Minibinder variants against a Pyrobaculum DUF86 protein

The target was a DUF86 domain-containing protein from Pyrobaculum.

Target sequence: MAVLKELARSVLGYAAELDAYTKEDLEDAKKLYGAMYLLMSQSQALIDMAERAASLLGVAPRGYIDAGKILATHGVFSEEDLAHYISIVKFRNILVHKYQIVKTEIIKDSVLNRKYKKAVELALKILRHFEEDP

Starting binder sequence: MSSEQLLFKLIDNLLAFLDARSSVPPDEKIPPGIMKKLVDNATSTVEATAKVSEKNSKEFADYAAEIKGSLNDEELYNSTVQKALVLMLSE

The two are predicted to dock like this:
């Protein structure tokens, strides 16, 4: 439980930092890279929650997406939650592996349209589930 | 009510808000009756948290006041409840 609580704190903490970004901030290159770091870190924290949760269910996931599928099979994620989780994994992979060529509009869209809030929702659903499992 | 019970009560409140938010178009507000219940519940939960917090009573009291004043500002409600949750998770 303590690991899931710490990871959830990170997911929500990164979201709080992203909430403070203005449109003007995103036009500054250093602040834009800061936002990219926050989005990458938040996505990783959610994935770590999914992998930890799968482990607590007694299943070793075969990758980031598989962790989400295990959570869906065990009723932690709905089908819609799983689709959102997979989208977050794909977004994280772009940030980690293609950051040199990532279009800044993808970062700006996520921040200005508050797309990072979905990670908060999924993190809370994971945390909520394991409080109910003694 | 224990700190742990208050934490999950606030988590349930935020999840209910997010569900209500997703049930209406982006350019519409959550129905005022539903929003008032969410605001009242979150305010009461964070006020109770302030009373039991050993180190962060002032901070929780400030968050509760901000939540109480957020009836007409869904973004402020959402961000303030999340800040309160972060602080609870830090204790």
């Amino acid at each position: 439980m303590a690991v899931l609580k710490e990871l959830a704190r990170s997911v929500l903490g990164y979201a709080a930092e992203l909430d403070a970004y203005t449109k003007e901030d995103l036009e500054d290159a250093k602040k834009l890279y800061g936002a990219m770091y926050l989005l990458m870190s938040q996505s990783q924290a959610l994935i770590d929650m999914a992998e930890r949760a799968a482990s607590l269910l007694g299943v070793a996931p075969r990758g980031y997406i598989d962790a989400g599928k295990i959570l869906a099979t065990h009723g932690v994620f709905s089908e819609e939650d799983l689709a959102h989780y997979i989208s977050i994994v794909k977004f994280r992979n772009i940030l980690v592996h293609k950051y040199q060529i990532v279009k800044t509009e993808i970062i700006k869209d996520s921040v200005l349209n508050r797309k990072y809030k979905k990670a908060v929702e999924l993190a809370l659903k994971i945390l909520r589930h394991f409080e109910e499992d003694p | 009510m224990s700190s742990e019970q208050l934490l999950f009560k606030l988590i349930d409140n935020l999840l209910a808000f997010l569900d209500a938010r997703s049930s209406v178009p982006p350019d519409e507000k959550i129905p005022p009756g539903i929003m008032k219940k969410l605001v009242d519940n979150a305010t009461s939960t964070v006020e109770a948290t302030a009373k039991v917090s050993e180190k962060n009573s002032k901070e929780f009291a400030d968050y509760a006041a901000e939540i109480k004043g957020s009836l007409n500002d869904e973004e402020l409600y959402n961000s303030t409840v999340q800040k309160a949750l972060v602080l609870m998770l830090s204790e």

Every structure and every effect on binding described here was computed, not measured.

Trial 1. The starting design, as the first parent, received Leu18Gln and Leu89Gln. In the binder, Leu18 on helix 1 had rested against target Glu121, and Leu89 on helix 4 against target Lys5, Ala8 and Arg9. Predicted binding was far weaker, and both edits were dropped. The variant could not be placed reliably on the target. Polar amides probably replaced the leucines' hydrophobic packing poorly, though the share of each edit was unknown.

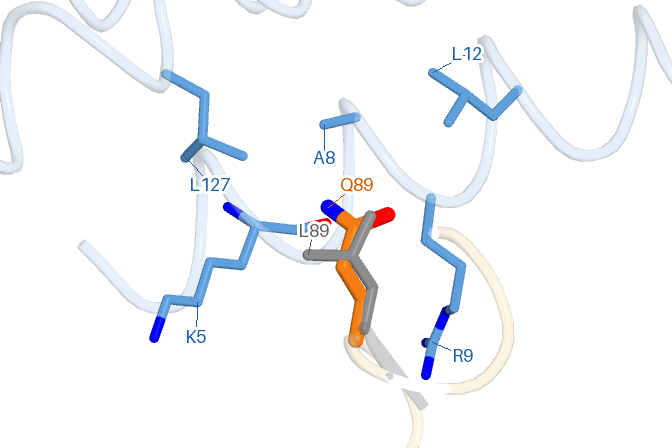
Leu89Gln overlaid on the parent's pose, with the old side chain gray, the new one orange, and target residues including Lys5, Ala8 and Arg9 blue. The close-ups each come from a single predicted structure, whose polar contacts are dashed; only those that persist from model to model count as bonds in the text.

Trial 2. Asp12Asn and Leu15Phe both altered helix 1. Binder Asp12 had formed a salt bridge with target Arg128, while Leu15 had touched target Leu124 and Lys125. Predicted affinity fell sharply, and the parent stayed. No dependable binding arrangement emerged. Neutral asparagine cannot preserve a charge pair, and the phenyl ring may have been too bulky for the leucine's site.

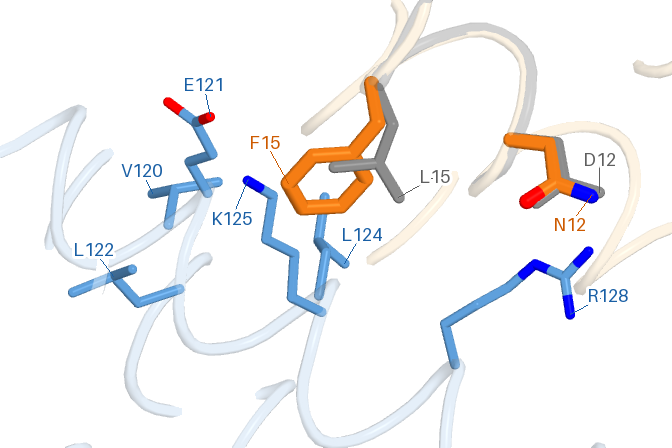
Asp12Asn and Leu15Phe overlaid on the parent's pose, near target Leu124, Lys125 and Arg128.

Trial 3. Phe8Asn on helix 1 was paired with Leu85Phe on helix 4. Binder Phe8 had lain across target Leu127, Arg128 and Glu131, and Leu85 had met target Leu12 and Leu124. The modelled interaction got much weaker, so neither edit was kept. The binder's position became uncertain. Asparagine probably covered too little of the surface under the old ring, while phenylalanine at 85 may have crowded the target leucines.

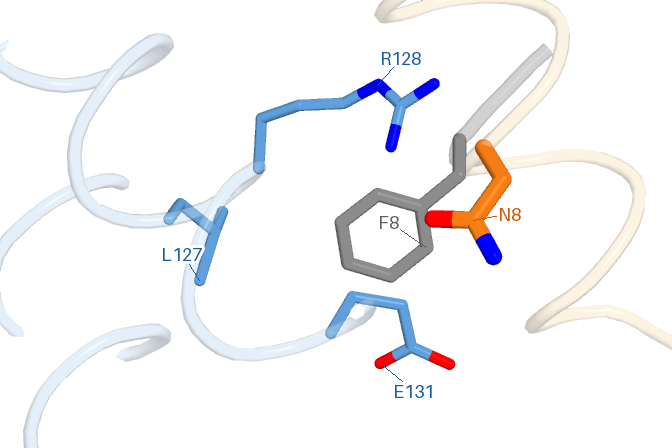
Phe8Asn superimposed on the parent's pose, with target Leu127, Arg128 and Glu131.

Trial 4. Phe8Met and Ile11Tyr changed neighboring turns of helix 1. Both old residues had touched target Leu127 and Arg128, with Ile11 also reaching target Leu124. The pair was predicted to weaken binding greatly and was discarded. New contacts could not be assigned with confidence. A large, hydroxyl-bearing ring may have fitted poorly against the target leucines, and methionine lacked the flat face of Phe8.

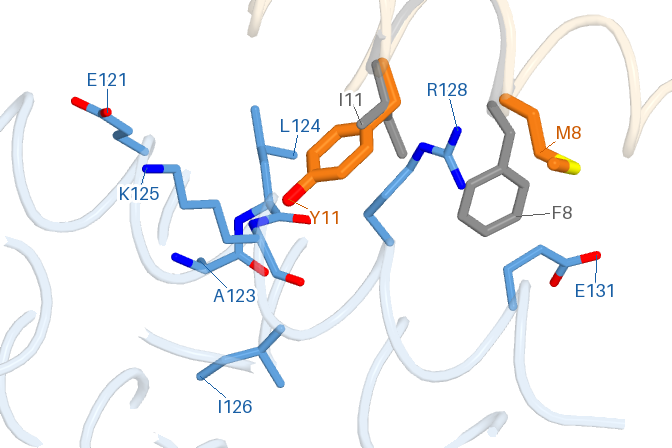
Phe8Met and Ile11Tyr set on the parent's pose, near target Leu124, Arg128 and Glu131.

Trial 5. The edits were Glu4Ser and Phe8Tyr. Binder Glu4, near the start of helix 1, had made a salt bridge with target Lys5, and Phe8 had covered target Leu127, Arg128 and Glu131. Predicted binding was much weaker, and the parent was retained. Tyr8 touched the same three residues, whereas Ser4 had no consistent partner. The lost charge pair was therefore the likelier cause.

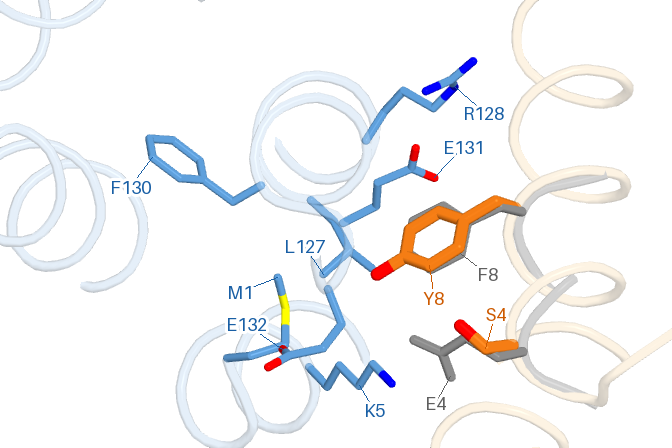
Glu4Ser and Phe8Tyr, with target Lys5, Leu127, Arg128 and Glu131.

Trial 6. Glu75Lys and Ser90Ala lay far apart along helix 4. Binder Glu75 had formed a salt bridge with target Arg114, while Ser90 had only grazed target Arg9. Predicted affinity fell, and the edits were set aside. Lys75 made no lasting contact, and Ala90 settled against Arg9. Reversing the charge opposite an arginine probably cost more than the small added contact could repay.

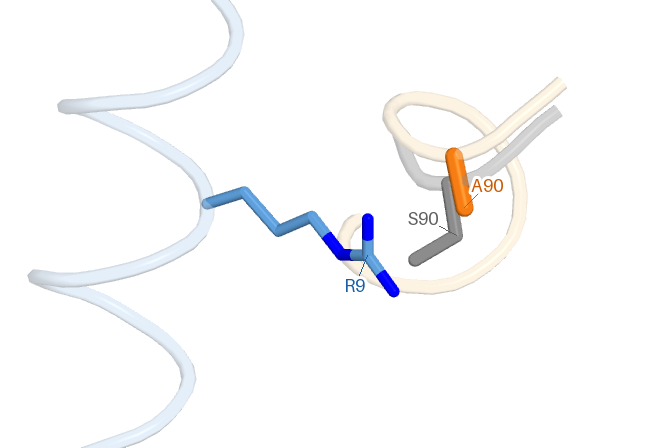
Ser90Ala beside target Arg9.

Trial 7. Leu18Tyr replaced the binder leucine next to target Glu121, and Leu89Glu the one against target Lys5, Ala8 and Arg9. The modelled interaction got far weaker, and the parent stood. No credible placement was obtained. Although Lys5 and Arg9 are positive, their long carbon stems and the alanine beside them may have suited a hydrophobic partner better than an acid. The tyrosine could also have contributed.

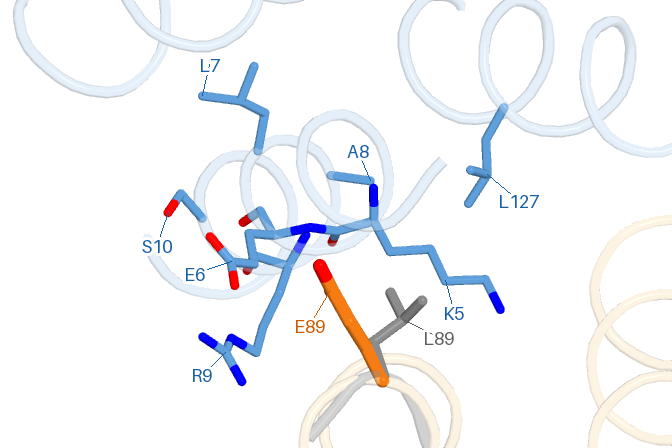
Leu89Glu overlaid on the parent's pose, near target Lys5, Ala8 and Arg9.

Trial 8. Ile11Phe came with Gln82Ser. Binder Ile11 had nestled against target Leu124, Leu127 and Arg128, and Gln82 on helix 4 had touched target Val120. Predicted affinity fell steeply, and neither edit went forward. The geometry of the complex was left in doubt. Phenylalanine may have been too large at 11 despite being hydrophobic, and serine may have been too short to reach Val120.

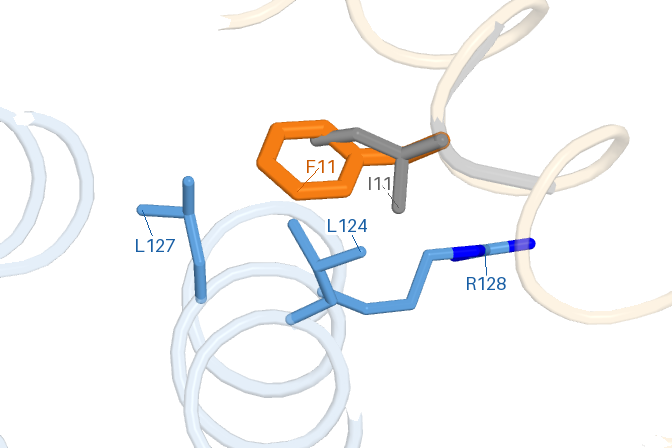
Ile11Phe superimposed on the parent's pose, with target Leu124, Leu127 and Arg128.

Trial 9. Phe8His and Ile11Trp replaced the two binder residues that had shared target Leu127 and Arg128. They were predicted to weaken binding by a wide margin and were dropped. Without a reliable structure, the reason could only be inferred. Tryptophan probably overfilled the isoleucine's space, and histidine offered a smaller, more polar ring than phenylalanine.

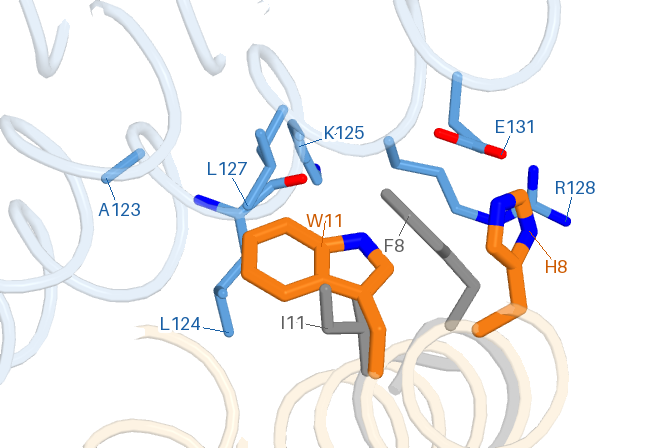
Phe8His and Ile11Trp set on the parent's pose, near target Leu124, Leu127, Arg128 and Glu131.

Trial 10. Phe8Tyr was combined with Lys29Pro. Binder Phe8 had contacted target Leu127, Arg128 and Glu131, while Lys29 sat in a loop with no regular target contact. Predicted binding was about unchanged, so the parent stayed. Tyr8 preserved the ring's contacts, and Pro29 did not engage the target. Position 8 thus appeared to tolerate an added hydroxyl, which pointed further to Glu4Ser as the costly edit in trial 5.

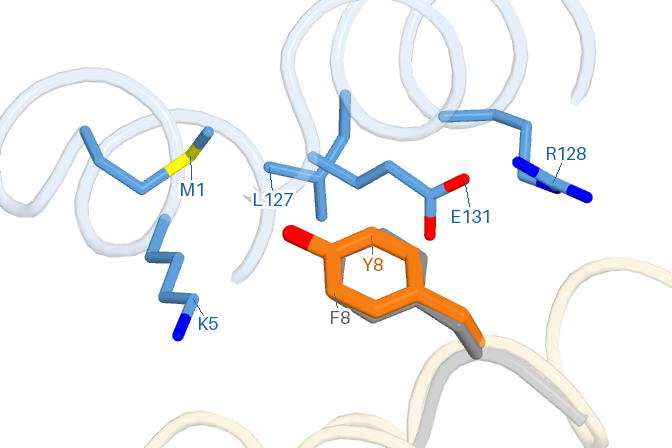
Phe8Tyr, with target Leu127, Arg128 and Glu131.

Trial 11. Asn78His and Ser90Phe put rings on helix 4, where Asn78 had just brushed target Lys117 and Ser90 target Arg9. The modelled interaction got much weaker, and the variant was discarded. Both rings pressed against those same partners, but binder Glu75 lost its salt bridge with target Arg114, and binder Leu85 lost contact with target Leu12. The added bulk may have shifted the helix away from more valuable interactions.

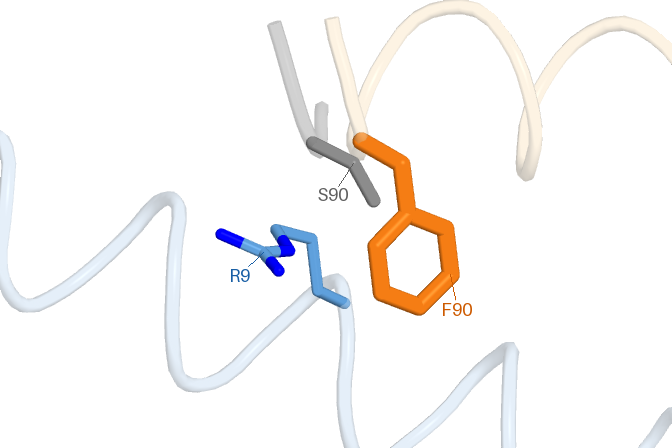
Ser90Phe beside target Arg9.

Trial 12. The edits were Ile11Arg and Leu89Met. Binder Ile11 had touched target Leu124, Leu127 and Arg128, and Leu89 had touched target Lys5, Ala8 and Arg9. Predicted affinity fell greatly, leaving the parent in place. The variant had no well-defined position on the target. A positive charge among leucines and beside Arg128 was a plausible cause, although the methionine's effect could not be separated.

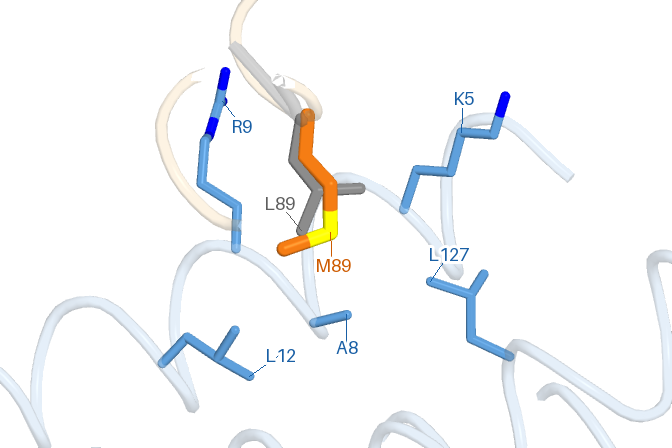
Leu89Met overlaid on the parent's pose, near target Lys5, Ala8 and Arg9.

Trial 13. Ser79Thr and Leu89Phe changed helix 4. Binder Ser79 had made glancing contact with target Asp19, and Leu89 had sat against target Lys5, Ala8 and Arg9. Predicted binding was far weaker, and both edits were dropped. Thr79 remained marginal, while Phe89 kept the leucine's partners and added target Leu127. Binder Leu15 reached target Glu121, and binder Asp12 came close to the similarly negative target Glu132. Crowding or repulsion was possible, but the contacts did not clearly explain so large a loss.

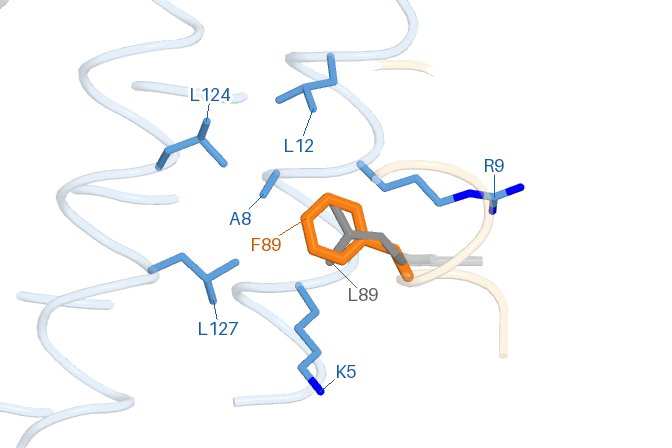
Leu89Phe, with target Lys5, Ala8, Arg9 and Leu127.

Trial 14. Ser79Lys and Ser90Glu placed opposite charges next to target Asp19 and Arg9, which the respective serines had scarcely touched. The pair was predicted to weaken binding and was not kept. Both new side chains leaned on those partners without forming salt bridges. Lys79 also approached the positive target Arg114, and binder Leu89 lost target Ala8. Repulsion and disturbed packing probably outweighed any gain.

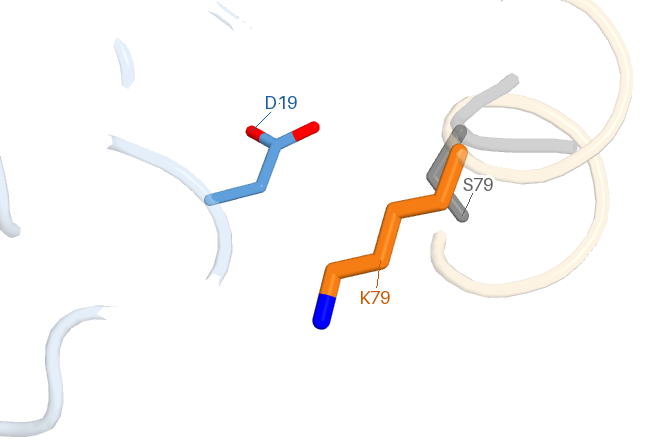
Ser79Lys beside target Asp19.

Trial 15. Leu18Phe was made together with Gln82Arg. Binder Leu18 had contacted target Glu121, and Gln82 target Val120. Predicted affinity rose, and this variant became the parent. Phe18 spanned both Val120 and Glu121, while Arg82 kept Val120 and formed a salt bridge with target Asp19. Wider packing, the new charge pair or both apparently outweighed two like-charge approaches: Arg82 to target Lys117, and the binder's own Asp19 to target Glu121.

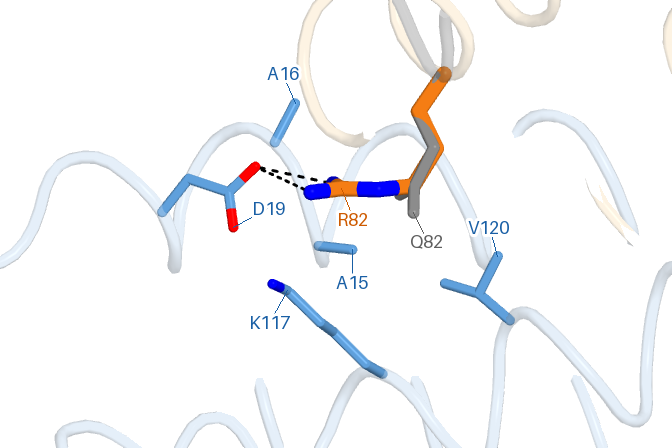
Gln82Arg, with target Asp19, Lys117 and Val120.

Trial 16. The new parent received Leu14Tyr and Ser90Asp. Binder Leu14 on helix 1 had rested on target Leu124, and Ser90 had skimmed target Arg9. The modelled interaction got weaker, and the edits were dropped. Tyr14 still met Leu124, and Asp90 formed a salt bridge with Arg9. Binder Arg82, however, traded target Val120 for target Leu12 and Ala15. The larger tyrosine may have disturbed the central packing.

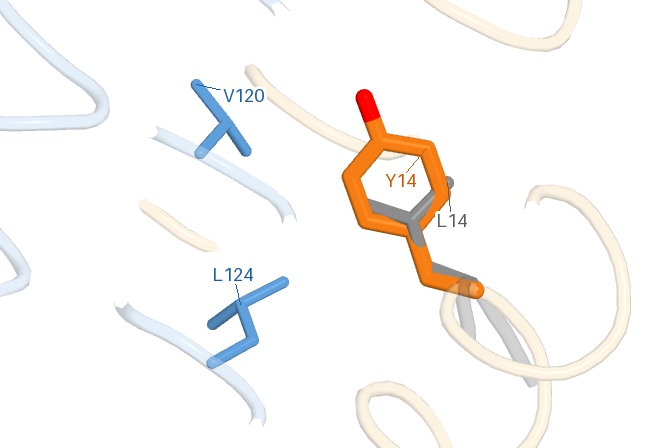
Leu14Tyr, with target Val120 and Leu124.

Trial 17. Phe8Asp accompanied Arg82Gln. Binder Phe8 had covered target Leu127, Arg128 and Glu131, while Arg82 had paired with target Asp19 and touched target Val120. Predicted binding was much weaker, and the parent was retained. The binder could not be positioned with confidence. Because the starting design had accommodated Gln82, suspicion fell mainly on Asp8, which removed the ring and put an acid near Glu131.

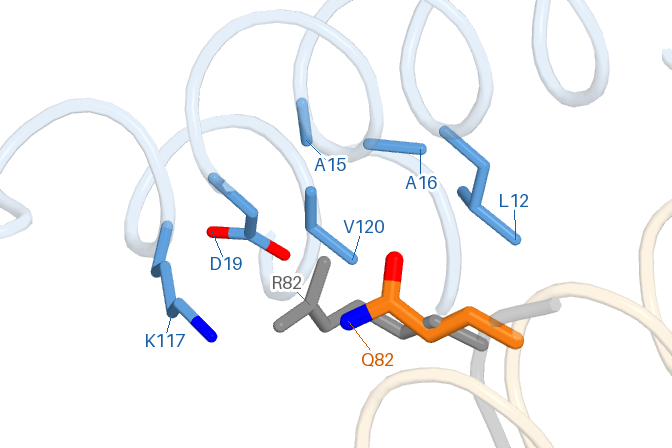
Arg82Gln superimposed on the parent's pose, near target Asp19, Lys117 and Val120.

Trial 18. The edits were Glu66Lys and Arg82Ile. Binder Glu66 on helix 3 had no stable target contact, while Arg82 had bridged to target Asp19, touched target Val120 and lain near target Lys117. The pair was predicted to strengthen binding, and the variant became the parent. Ile82 fitted against target Leu12, Lys117 and Val120. Lys117 also gained a contact with binder Phe18 and a hydrogen bond from binder Asn78, and binder Leu15 reached target Glu121. Hydrophobic packing and relief of repulsion probably more than repaid the lost salt bridge. Lys66 did not engage the target, though an indirect contribution remained possible.

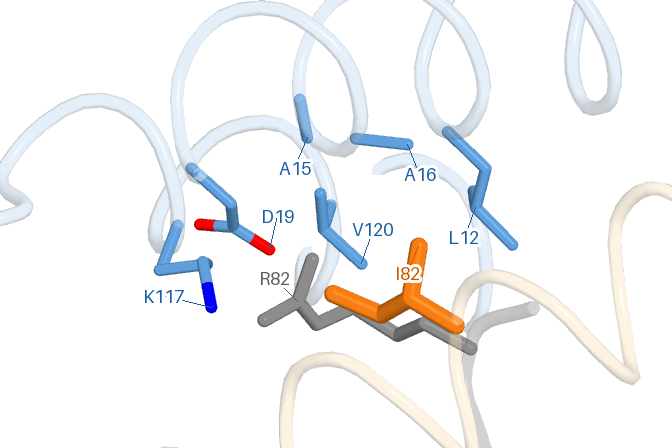
Arg82Ile, with target Leu12, Asp19, Lys117 and Val120.

Trial 19. Val86Leu and Ser90Asp altered the far end of helix 4. Binder Val86 had touched target Leu12, and Ser90 had only just reached target Arg9. Predicted affinity stayed about level, and the parent was kept. Leu86 extended across target Arg9, Leu12 and Gly13, and Asp90 formed a salt bridge with Arg9, but binder Leu89 lost target Ala8. The gains and the loss may have cancelled.

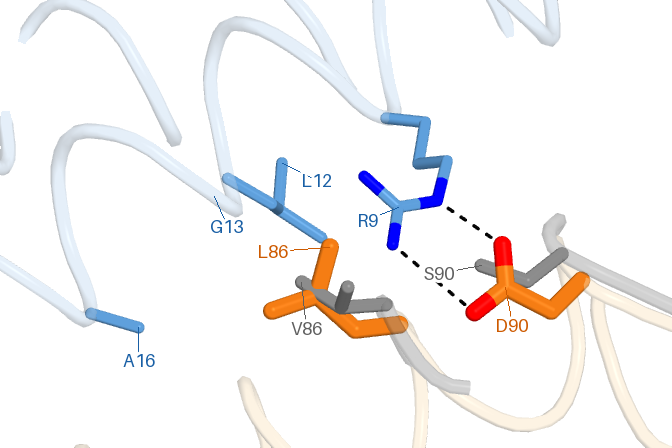
Val86Leu and Ser90Asp, with target Arg9, Leu12, Gly13 and Ala16.

The best design of the series came from trial 18 and differed from the start by Leu18Phe, Glu66Lys and Gln82Ile. Its predicted binding was far stronger than that of the starting design, and its interface was modelled with confidence.

Final binder sequence: MSSEQLLFKLIDNLLAFFDARSSVPPDEKIPPGIMKKLVDNATSTVEATAKVSEKNSKEFADYAAKIKGSLNDEELYNSTVIKALVLMLSE

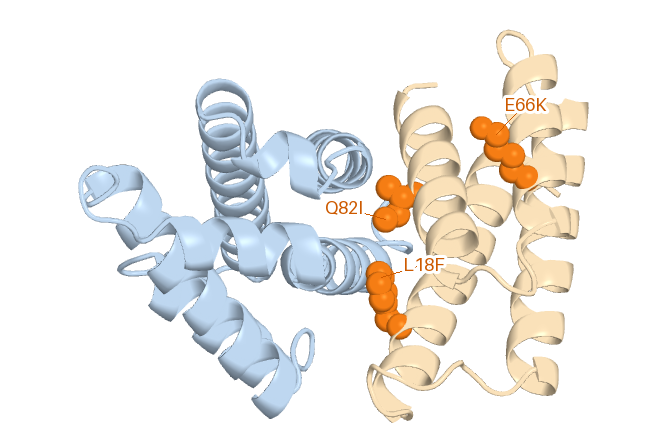
The whole final complex, with the target pale blue, the binder pale orange and the side chains that differ from the start as orange spheres.

For this target, the predictions favored a hydrophobic face on binder helices 1 and 4, laid over target Leu12, Val120, Leu124 and Leu127 and the neighboring charged side chains. On helix 1, that meant phenylalanine or tyrosine at 8, isoleucine at 11, leucines at 14 and 15, and phenylalanine at 18. On helix 4, it meant aliphatic side chains: isoleucine at 82, leucines at 85 and 89, and valine or leucine at 86. Around this face, the favored design paired binder Glu4, Asp12 and Glu75 with target Lys5, Arg128 and Arg114, respectively, and binder Asn78 hydrogen-bonded to target Lys117.

The predictions disfavored variants that lost those acids, placed small polar residues at binder position 8, or put polar ones at 89. They also disfavored arginine at 11 and aromatic rings at 11, 14, 15, 85 or 89. Extra contacts or charges at 79 and 90 brought no predicted gain in the combinations tried. Because every trial changed two residues, these preferences for single positions remained inferences.